# Substitutions in a nanobody against an Aha1-like domain

A tyrosine on a helix, among valines and prolines, was the most distinctive residue of this site. The target was an Actinomycetes protein containing an Activator of Hsp90 ATPase homologue 1/2-like C-terminal domain, and the binder was a 116-residue nanobody.

Target sequence: MNAAPNTTPDNTGSKKDAGWEVGVRETVDVPLPVVWQYLVSAGVPVWLGKGELRGVKGFTYSMADGVRGEVLAYTEGSKIRLSWRPDDWPHDTVLVISVKEVEAGTTIAIHHQELADRDERRMMLGHWKNVVGDLAKALS

Starting nanobody: QLQLVESGGGLVQAGGSMRLSCAASGTFEAISMGWHRQAPGKQRELVAKIILDYSRYDDSVKGRFTISRDNTKNTVYLQMNSLKVEDTAVYYCAAWVYDGGWGEYWGQGTQVTVSS

A model of the two together, with the target as the first chain:
Amino acid sequence: MNAAPNTTPDNTGSKKDAGWEVGVRETVDVPLPVVWQYLVSAGVPVWLGKGELRGVKGFTYSMADGVRGEVLAYTEGSKIRLSWRPDDWPHDTVLVISVKEVEAGTTIAIHHQELADRDERRMMLGHWKNVVGDLAKALS
Amino acid sequence: QLQLVESGGGLVQAGGSMRLSCAASGTFEAISMGWHRQAPGKQRELVAKIILDYSRYDDSVKGRFTISRDNTKNTVYLQMNSLKVEDTAVYYCAAWVYDGGWGEYWGQGTQVTVSS
């Protein structure tokens, strides 16, 4: 299964000094405030994992599945930037989840940066495509 | 495993009102809950859905139907007013739950018949 064959610009093949990255997005016909409230509440288990996440810079989180990190930046109604590291990985990554109002509703975007190599990038692209699809399904 | 139990269907005259209830069993929180309906010879269609405090409705029922949720009873309701013959259908309660993966759960359905 591949991403939809469209012109969506996700920079999934980029190789940089700071690491590899991927991006995925979906648009839902739901007002941005509702989407945001969902993402920071009932939606947290869908995109981050089962555990507490507070929207404040410096909050450290640890999810039941072993993913842990810190909130690096938080803009209410706009985006969360956090460090993201699974138990079995030897390095941190950076994860950004954001929302933007568009004519058709609200676009949810997930951008994952500082991946170690092409294999990690490919695995995470598949993962985030599934996650953003699940978020969109819950809101449709 | 989650079970949904609908109640409240039956026969009603056009212009009348009816309230459907759907109780969810188990210790879970559904991400969203809603009602679908299937008229004879037609595909199942969404009627109303509630996500947190946000409700959305099919255009054919806007202003006549109201979905609501009682979290203390883990129950969702569909208040149907100004009923029309074309509202005749089997009404299904649905819930979407995420616990390591999607769980989509449906009730058995309850018949609503609107007579002229």

All structures and binding effects here were computed, not measured. Numbering runs sequentially along each chain, without an antibody scheme.

That tyrosine, target Y38, initially lay against binder I31 in CDR1 and L52 in CDR2. Other CDR2 residues reached the target around D29 and L139, while CDR3 met the helices carrying P45 and D134. Each mutant was built on the running best, initially the starting nanobody, and compared with it.

## Y to N at position 98

Binder Y98, in CDR3, rested on target P45 and V46. Substituting asparagine was predicted to weaken binding. The mutant could not be placed reliably on the target, but a short polar side chain probably covered these nonpolar residues poorly.

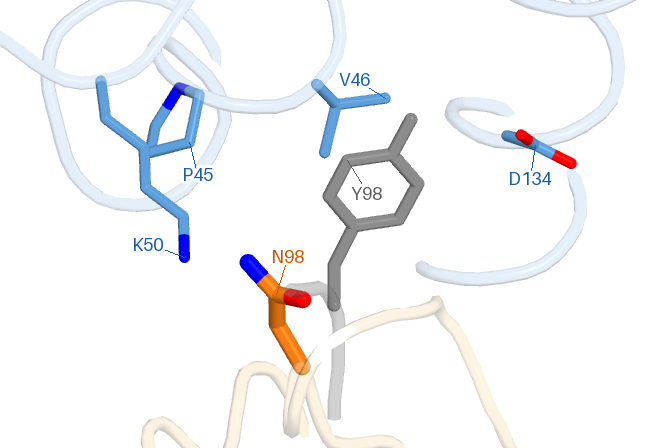
Y to N at position 98 near target P45, V46, K50 and D134, with the old side chain gray, the new one orange and target residues blue. Only one of the repeated predictions is pictured each time, with dashes for its possible hydrogen bonds; a bond that most other predictions lack is treated as absent in the text.

## I to A at position 51

In CDR2, binder I51 packed against target L139. Trimming it to alanine was computed to be unfavorable and left the binding geometry uncertain. A lone methyl group was probably too short to reach the leucine.

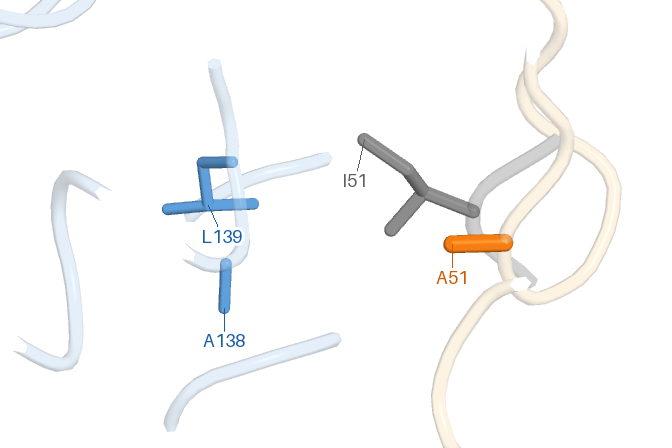
I to A at position 51, overlaid on the earlier pose, with target A138 and L139.

## R to H at position 56 and W to K at position 102

Binder R56, in CDR2, formed a salt bridge with target D29 and hydrogen-bonded to its backbone. W102, in CDR3, hydrogen-bonded to target D134 and lay across D134, K137 and A138. Replacing both left predicted binding about the same, and the pair was not kept.

Neither new residue held a steady contact, but binder K49 gained a hydrogen bond to the backbone of target L139. That may have compensated in part, though the contacts did not fully explain the tolerance.

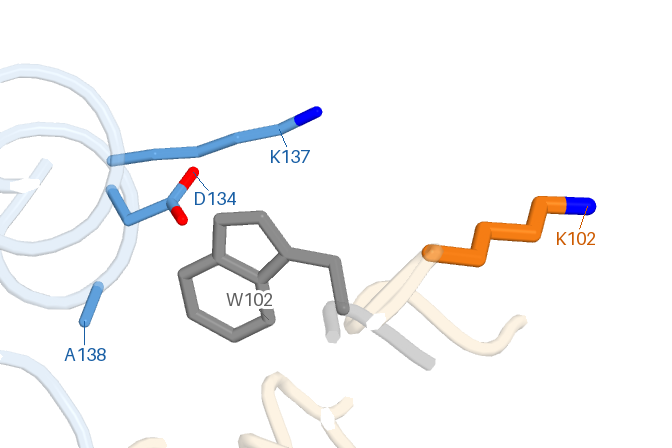
W to K at position 102 beside target D134, K137 and A138.

## R to F at position 56

Here binder R56, the partner of target D29, alone became phenylalanine. The result was a predicted loss, with no dependable pose. Since the histidine mutant had also given up the salt bridge, the trouble may have been a bulky nonpolar ring beside an acidic group, although that mutant's second substitution blurred the comparison.

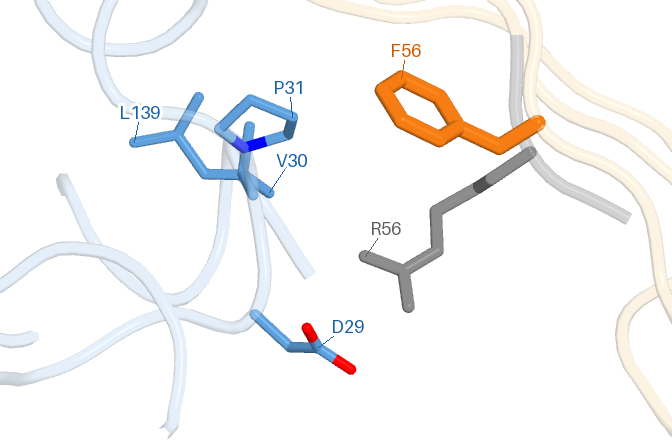
R to F at position 56 with target D29, V30, P31 and L139.

## L to T at position 52

Binder L52 leaned on target Q37 and Y38. Threonine in its place was predicted to weaken binding. No trustworthy complex emerged, but a smaller, more polar side chain presumably offered the tyrosine less surface.

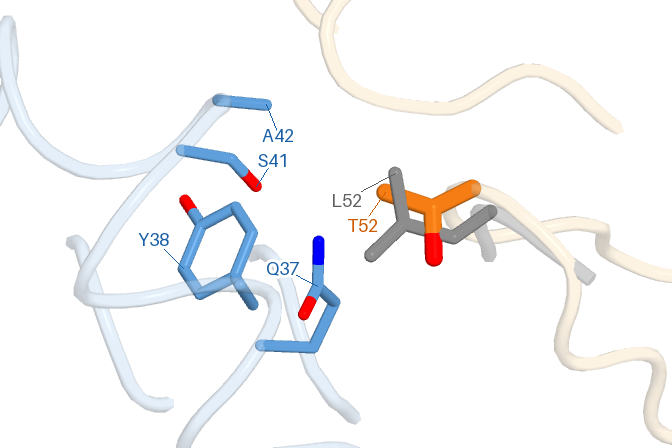
L to T at position 52 near target Q37, Y38, S41 and A42.

## Y to M at position 98

Methionine replaced the binder tyrosine that covered target P45 and V46. This was computed to be unfavorable, and the pose was uncertain. Hydrophobicity alone seemed insufficient, perhaps because a flat ring sits against proline better than a flexible chain does.

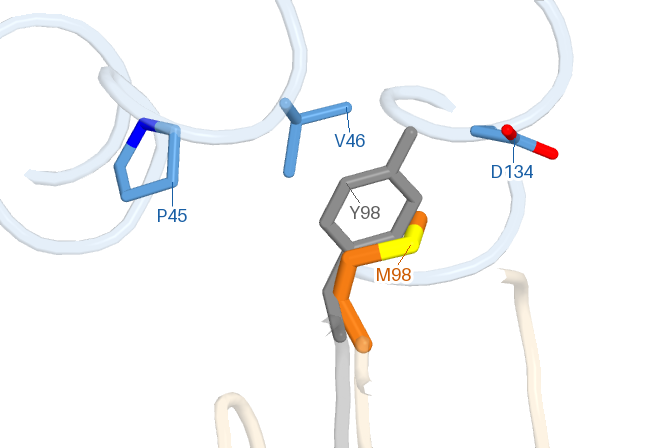
Y to M at position 98 with target P45, V46 and D134.

## Y to L at position 54 and W to Y at position 102

Binder Y54, in CDR2, covered target V30, P31 and V34, while W102 lay along the target's D134 helix. Together the substitutions gave a predicted loss and no reliable placement. Both side chains shrank, which may have reduced packing, but their effects could not be separated.

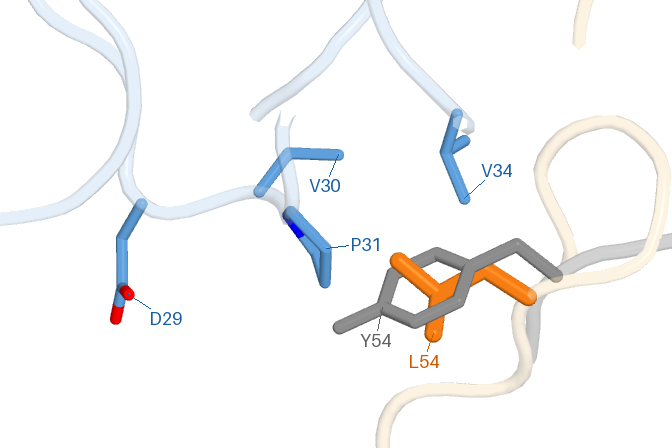
Y to L at position 54 near target D29, V30, P31 and V34.

## A to P at position 30

Binder A30, in CDR1, had no consistent contact with the target. Proline was computed to be roughly neutral and was not carried forward. It made no steady contact either, which probably explained the tolerance. A salt bridge appeared between binder D99 and target K50 without evident benefit.

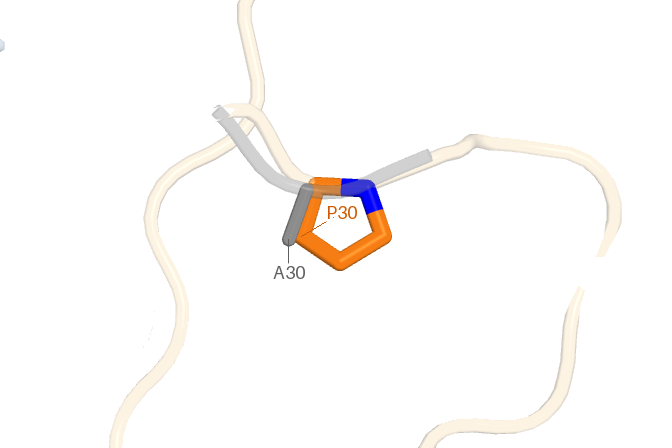
A to P at position 30, with no target residue close enough to draw.

## Y to M at position 54 and W to Y at position 102

This mutant put methionine where binder Y54 met target V30, P31 and V34, and tyrosine where W102 met target D134, K137 and A138. It was predicted to weaken binding, and its pose was unresolved. Position 54 may have needed a ring, but the tyrosine at 102, shared with the leucine mutant, could equally have explained both results.

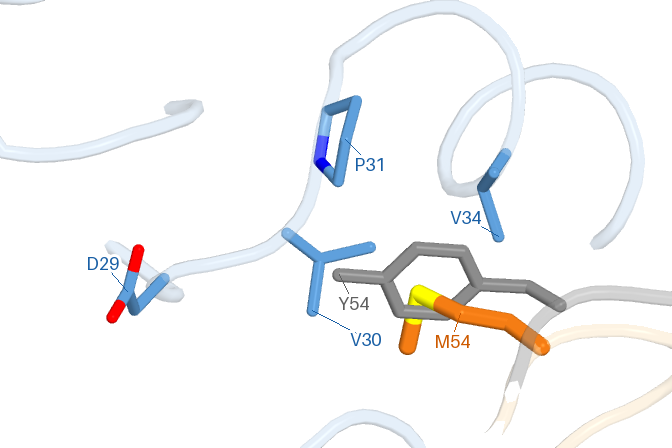
Y to M at position 54 near target D29, V30, P31 and V34.

## L to N at position 52 and Y to G at position 54

Between them, binder L52 and Y54 covered target V30, P31, V34, Q37 and Y38. The double substitution was computed to be unfavorable. No credible pose was available, but an amide and a glycine probably left CDR2 too little nonpolar surface.

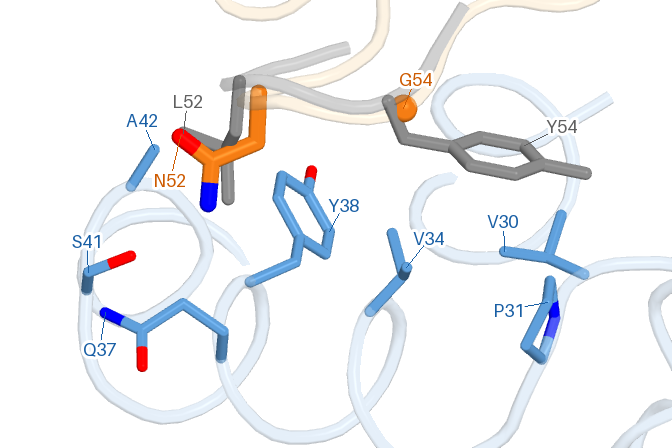
L to N at position 52 and Y to G at position 54, overlaid on the earlier pose, with target V30, P31, V34, Q37 and Y38.

## Y to W at position 98

Tryptophan replaced binder Y98 over target P45 and V46. This was a predicted gain, and the mutant became the running best.

W98 kept both contacts, reached target D134 and hydrogen-bonded to the backbone of P45. Alongside the asparagine and methionine results, this suggested a preference for a broad aromatic face, with the indole NH as a useful donor.

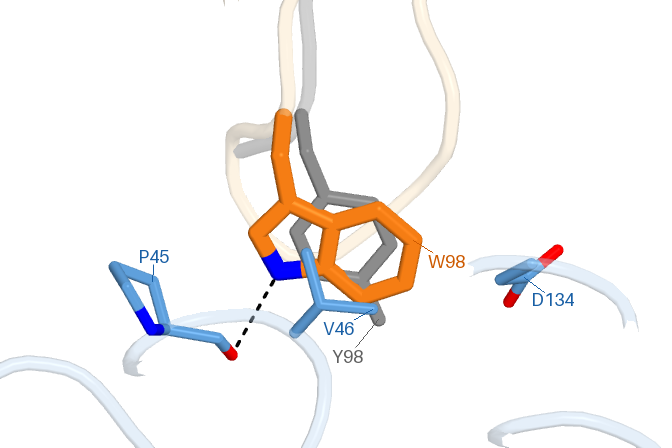
Y to W at position 98 with target P45, V46 and D134.

## I to F at position 31 and Y to L at position 54

Binder I31 touched target Y38, and Y54 sat on the patch around target P31. Changing both brought a large predicted loss, with no convincing pose. Phenylalanine may have crowded Y38, or leucine may have covered the patch poorly. Every mutant lacking Y54 had fared worse, but always with a second substitution present.

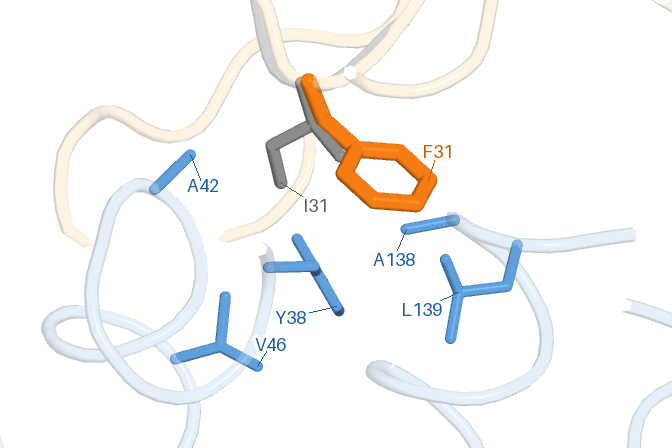
I to F at position 31, overlaid on the earlier pose, with target Y38, A42, V46, A138 and L139.

## S to V at position 32 and L to F at position 52

Binder S32, in CDR1, only grazed target A138, while L52 packed against target Q37 and Y38. The pair was predicted to strengthen binding greatly, and both joined the running best.

V32 still only brushed A138, and F52 kept the leucine's partners. Binder I51 gained target V34, while I31 lost its packing on Y38. A larger ring against Y38 was a plausible cause, consistent with the threonine result, but valine may also have helped by stiffening CDR1.

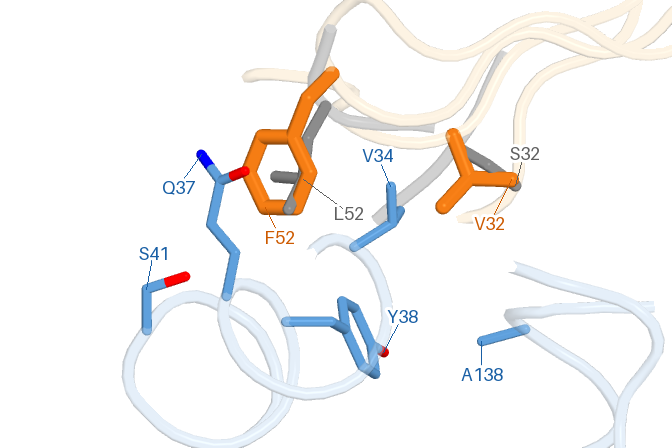
L to F at position 52 and S to V at position 32 with target V34, Q37, Y38, S41 and A138.

## W to R at position 96 and W to N at position 102

In CDR3, binder W96 had no stable target contact. W102 lay on target D134, K137 and A138 and hydrogen-bonded to the D134 backbone. The substitutions were computed to be strongly favorable, and both were carried forward.

R96 packed on target K137 and A138 and hydrogen-bonded to the K137 backbone, despite the nearby like charge. N102 touched K137 and bonded to both the side chain and backbone of D134. Two polar residues seemed to suit this charged helix better than the tryptophans had.

Elsewhere, binder K49 gained a bond to the backbone of target L139, I51 took over target V30 from Y54, and W98 lost its bond to target P45.

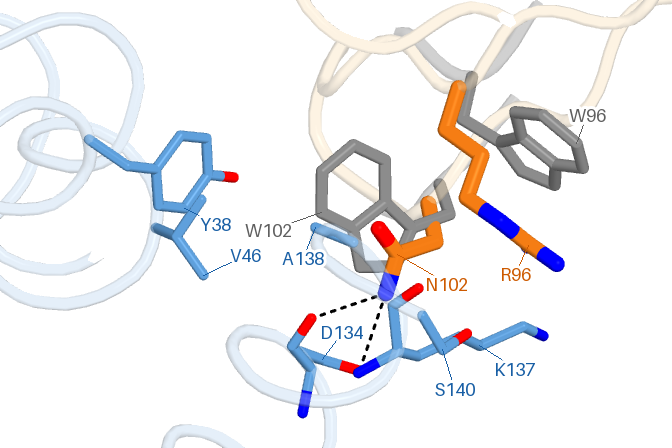
W to N at position 102 and W to R at position 96 with target Y38, V46, D134, K137, A138 and S140.

## I to L at position 51 and N to W at position 102

Binder I51 now spanned target V30, V34 and L139, and N102 held target D134. Substituting both was predicted to weaken binding sharply.

L51 only skimmed V34 and L139, suggesting that side-chain branching mattered. W102 spread over more of the target, including Y38 and V46, but lacked the bond to the D134 side chain. Binder R96 also lost target A138, and K49 its bond to target L139. Either substitution could have been responsible.

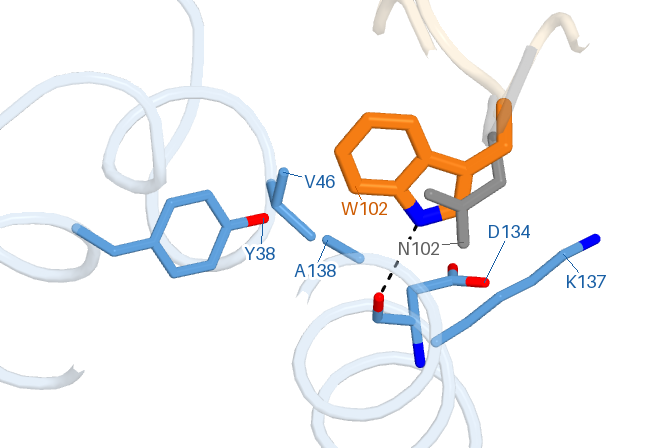
N to W at position 102 among target Y38, V46, D134, K137 and A138.

## N to W at position 102

This mutant changed only binder N102, which bonded to target D134 and touched K137. The predicted loss was large, so no change at position 51 was needed for a steep drop.

Tryptophan packed on target V46, D134, K137 and A138 but hydrogen-bonded only to the D134 backbone. Binder K49 lost its bond to target L139, and I51 lost target V30. With R96 present, asparagine's polar fit apparently counted for more than extra bulk.

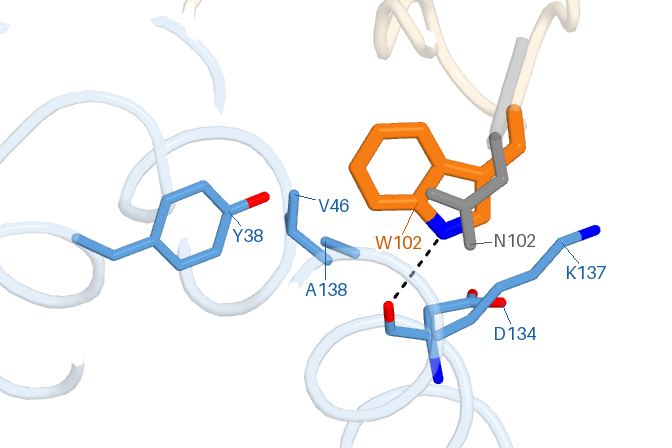
N to W at position 102 with target Y38, V46, D134, K137 and A138.

## I to V at position 31 and N to W at position 102

Binder I31 by now only brushed target A42, while N102 engaged target D134 and K137. This combination was computed to be unfavorable.

V31 settled against A42, but W102 again lacked the bond to the D134 side chain, and binder R96 lost target A138. Given its effect alone, tryptophan was the likelier cause.

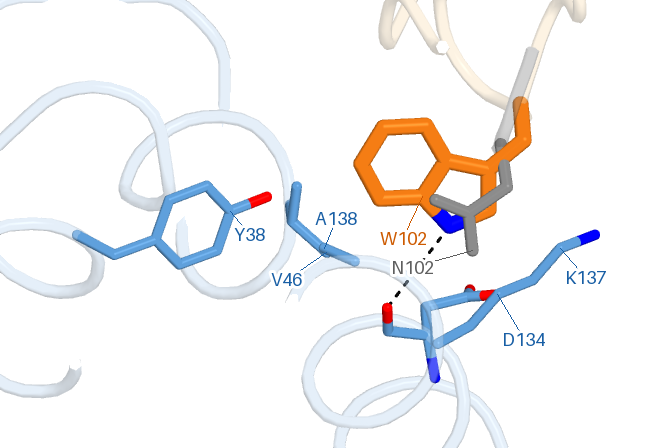
N to W at position 102 beside target Y38, V46, D134, K137 and A138.

## I to V at position 31

Valine alone replaced binder I31, which grazed target A42. Predicted binding was essentially unchanged, and the running best stayed. V31 made fuller contact with A42, but that contact apparently added little.

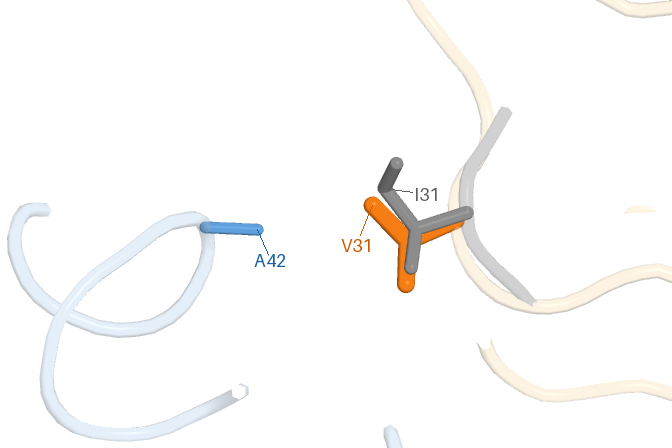
I to V at position 31 next to target A42.

## The overall best and what the predictions favored

The best design carried S to V at position 32, L to F at position 52, W to R at position 96, Y to W at position 98 and W to N at position 102. It showed a large predicted gain over the start, with a confidently modelled interface.

Final nanobody: QLQLVESGGGLVQAGGSMRLSCAASGTFEAIVMGWHRQAPGKQRELVAKIIFDYSRYDDSVKGRFTISRDNTKNTVYLQMNSLKVEDTAVYYCAARVWDGGNGEYWGQGTQVTVSS

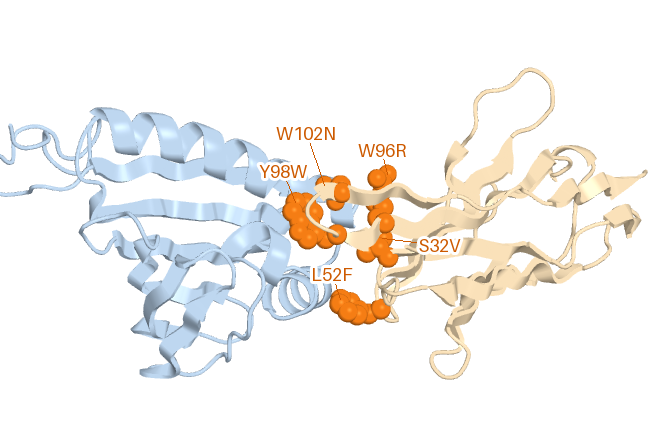
The final complex, with the target pale blue, the binder pale orange and side chains that differ from the start as orange spheres.

On the target's nonpolar surface, the predictions favored large, well-fitted binder side chains: tryptophan at 98 over P45 and V46, isoleucine at 51 among V30, V34 and L139, and phenylalanine at 52 against Q37 and Y38, tested only with valine at 32. Tyrosine at 54 over P31 and V34 also seemed worth keeping.

Around that surface they favored hydrogen bonders: asparagine at 102 for target D134, accompanied by arginine at 96 for the K137 backbone. Binder K49 bonded to the backbone of target L139 and S140, and R56 paired with target D29, although one mutant lost that salt bridge without net cost.

Proline at binder position 30 and valine at 31 made little difference. The predictions argued against small or polar residues at 51 and 52, non-aromatic ones at 98, phenylalanine at 56, and tryptophan at 102 once arginine occupied 96.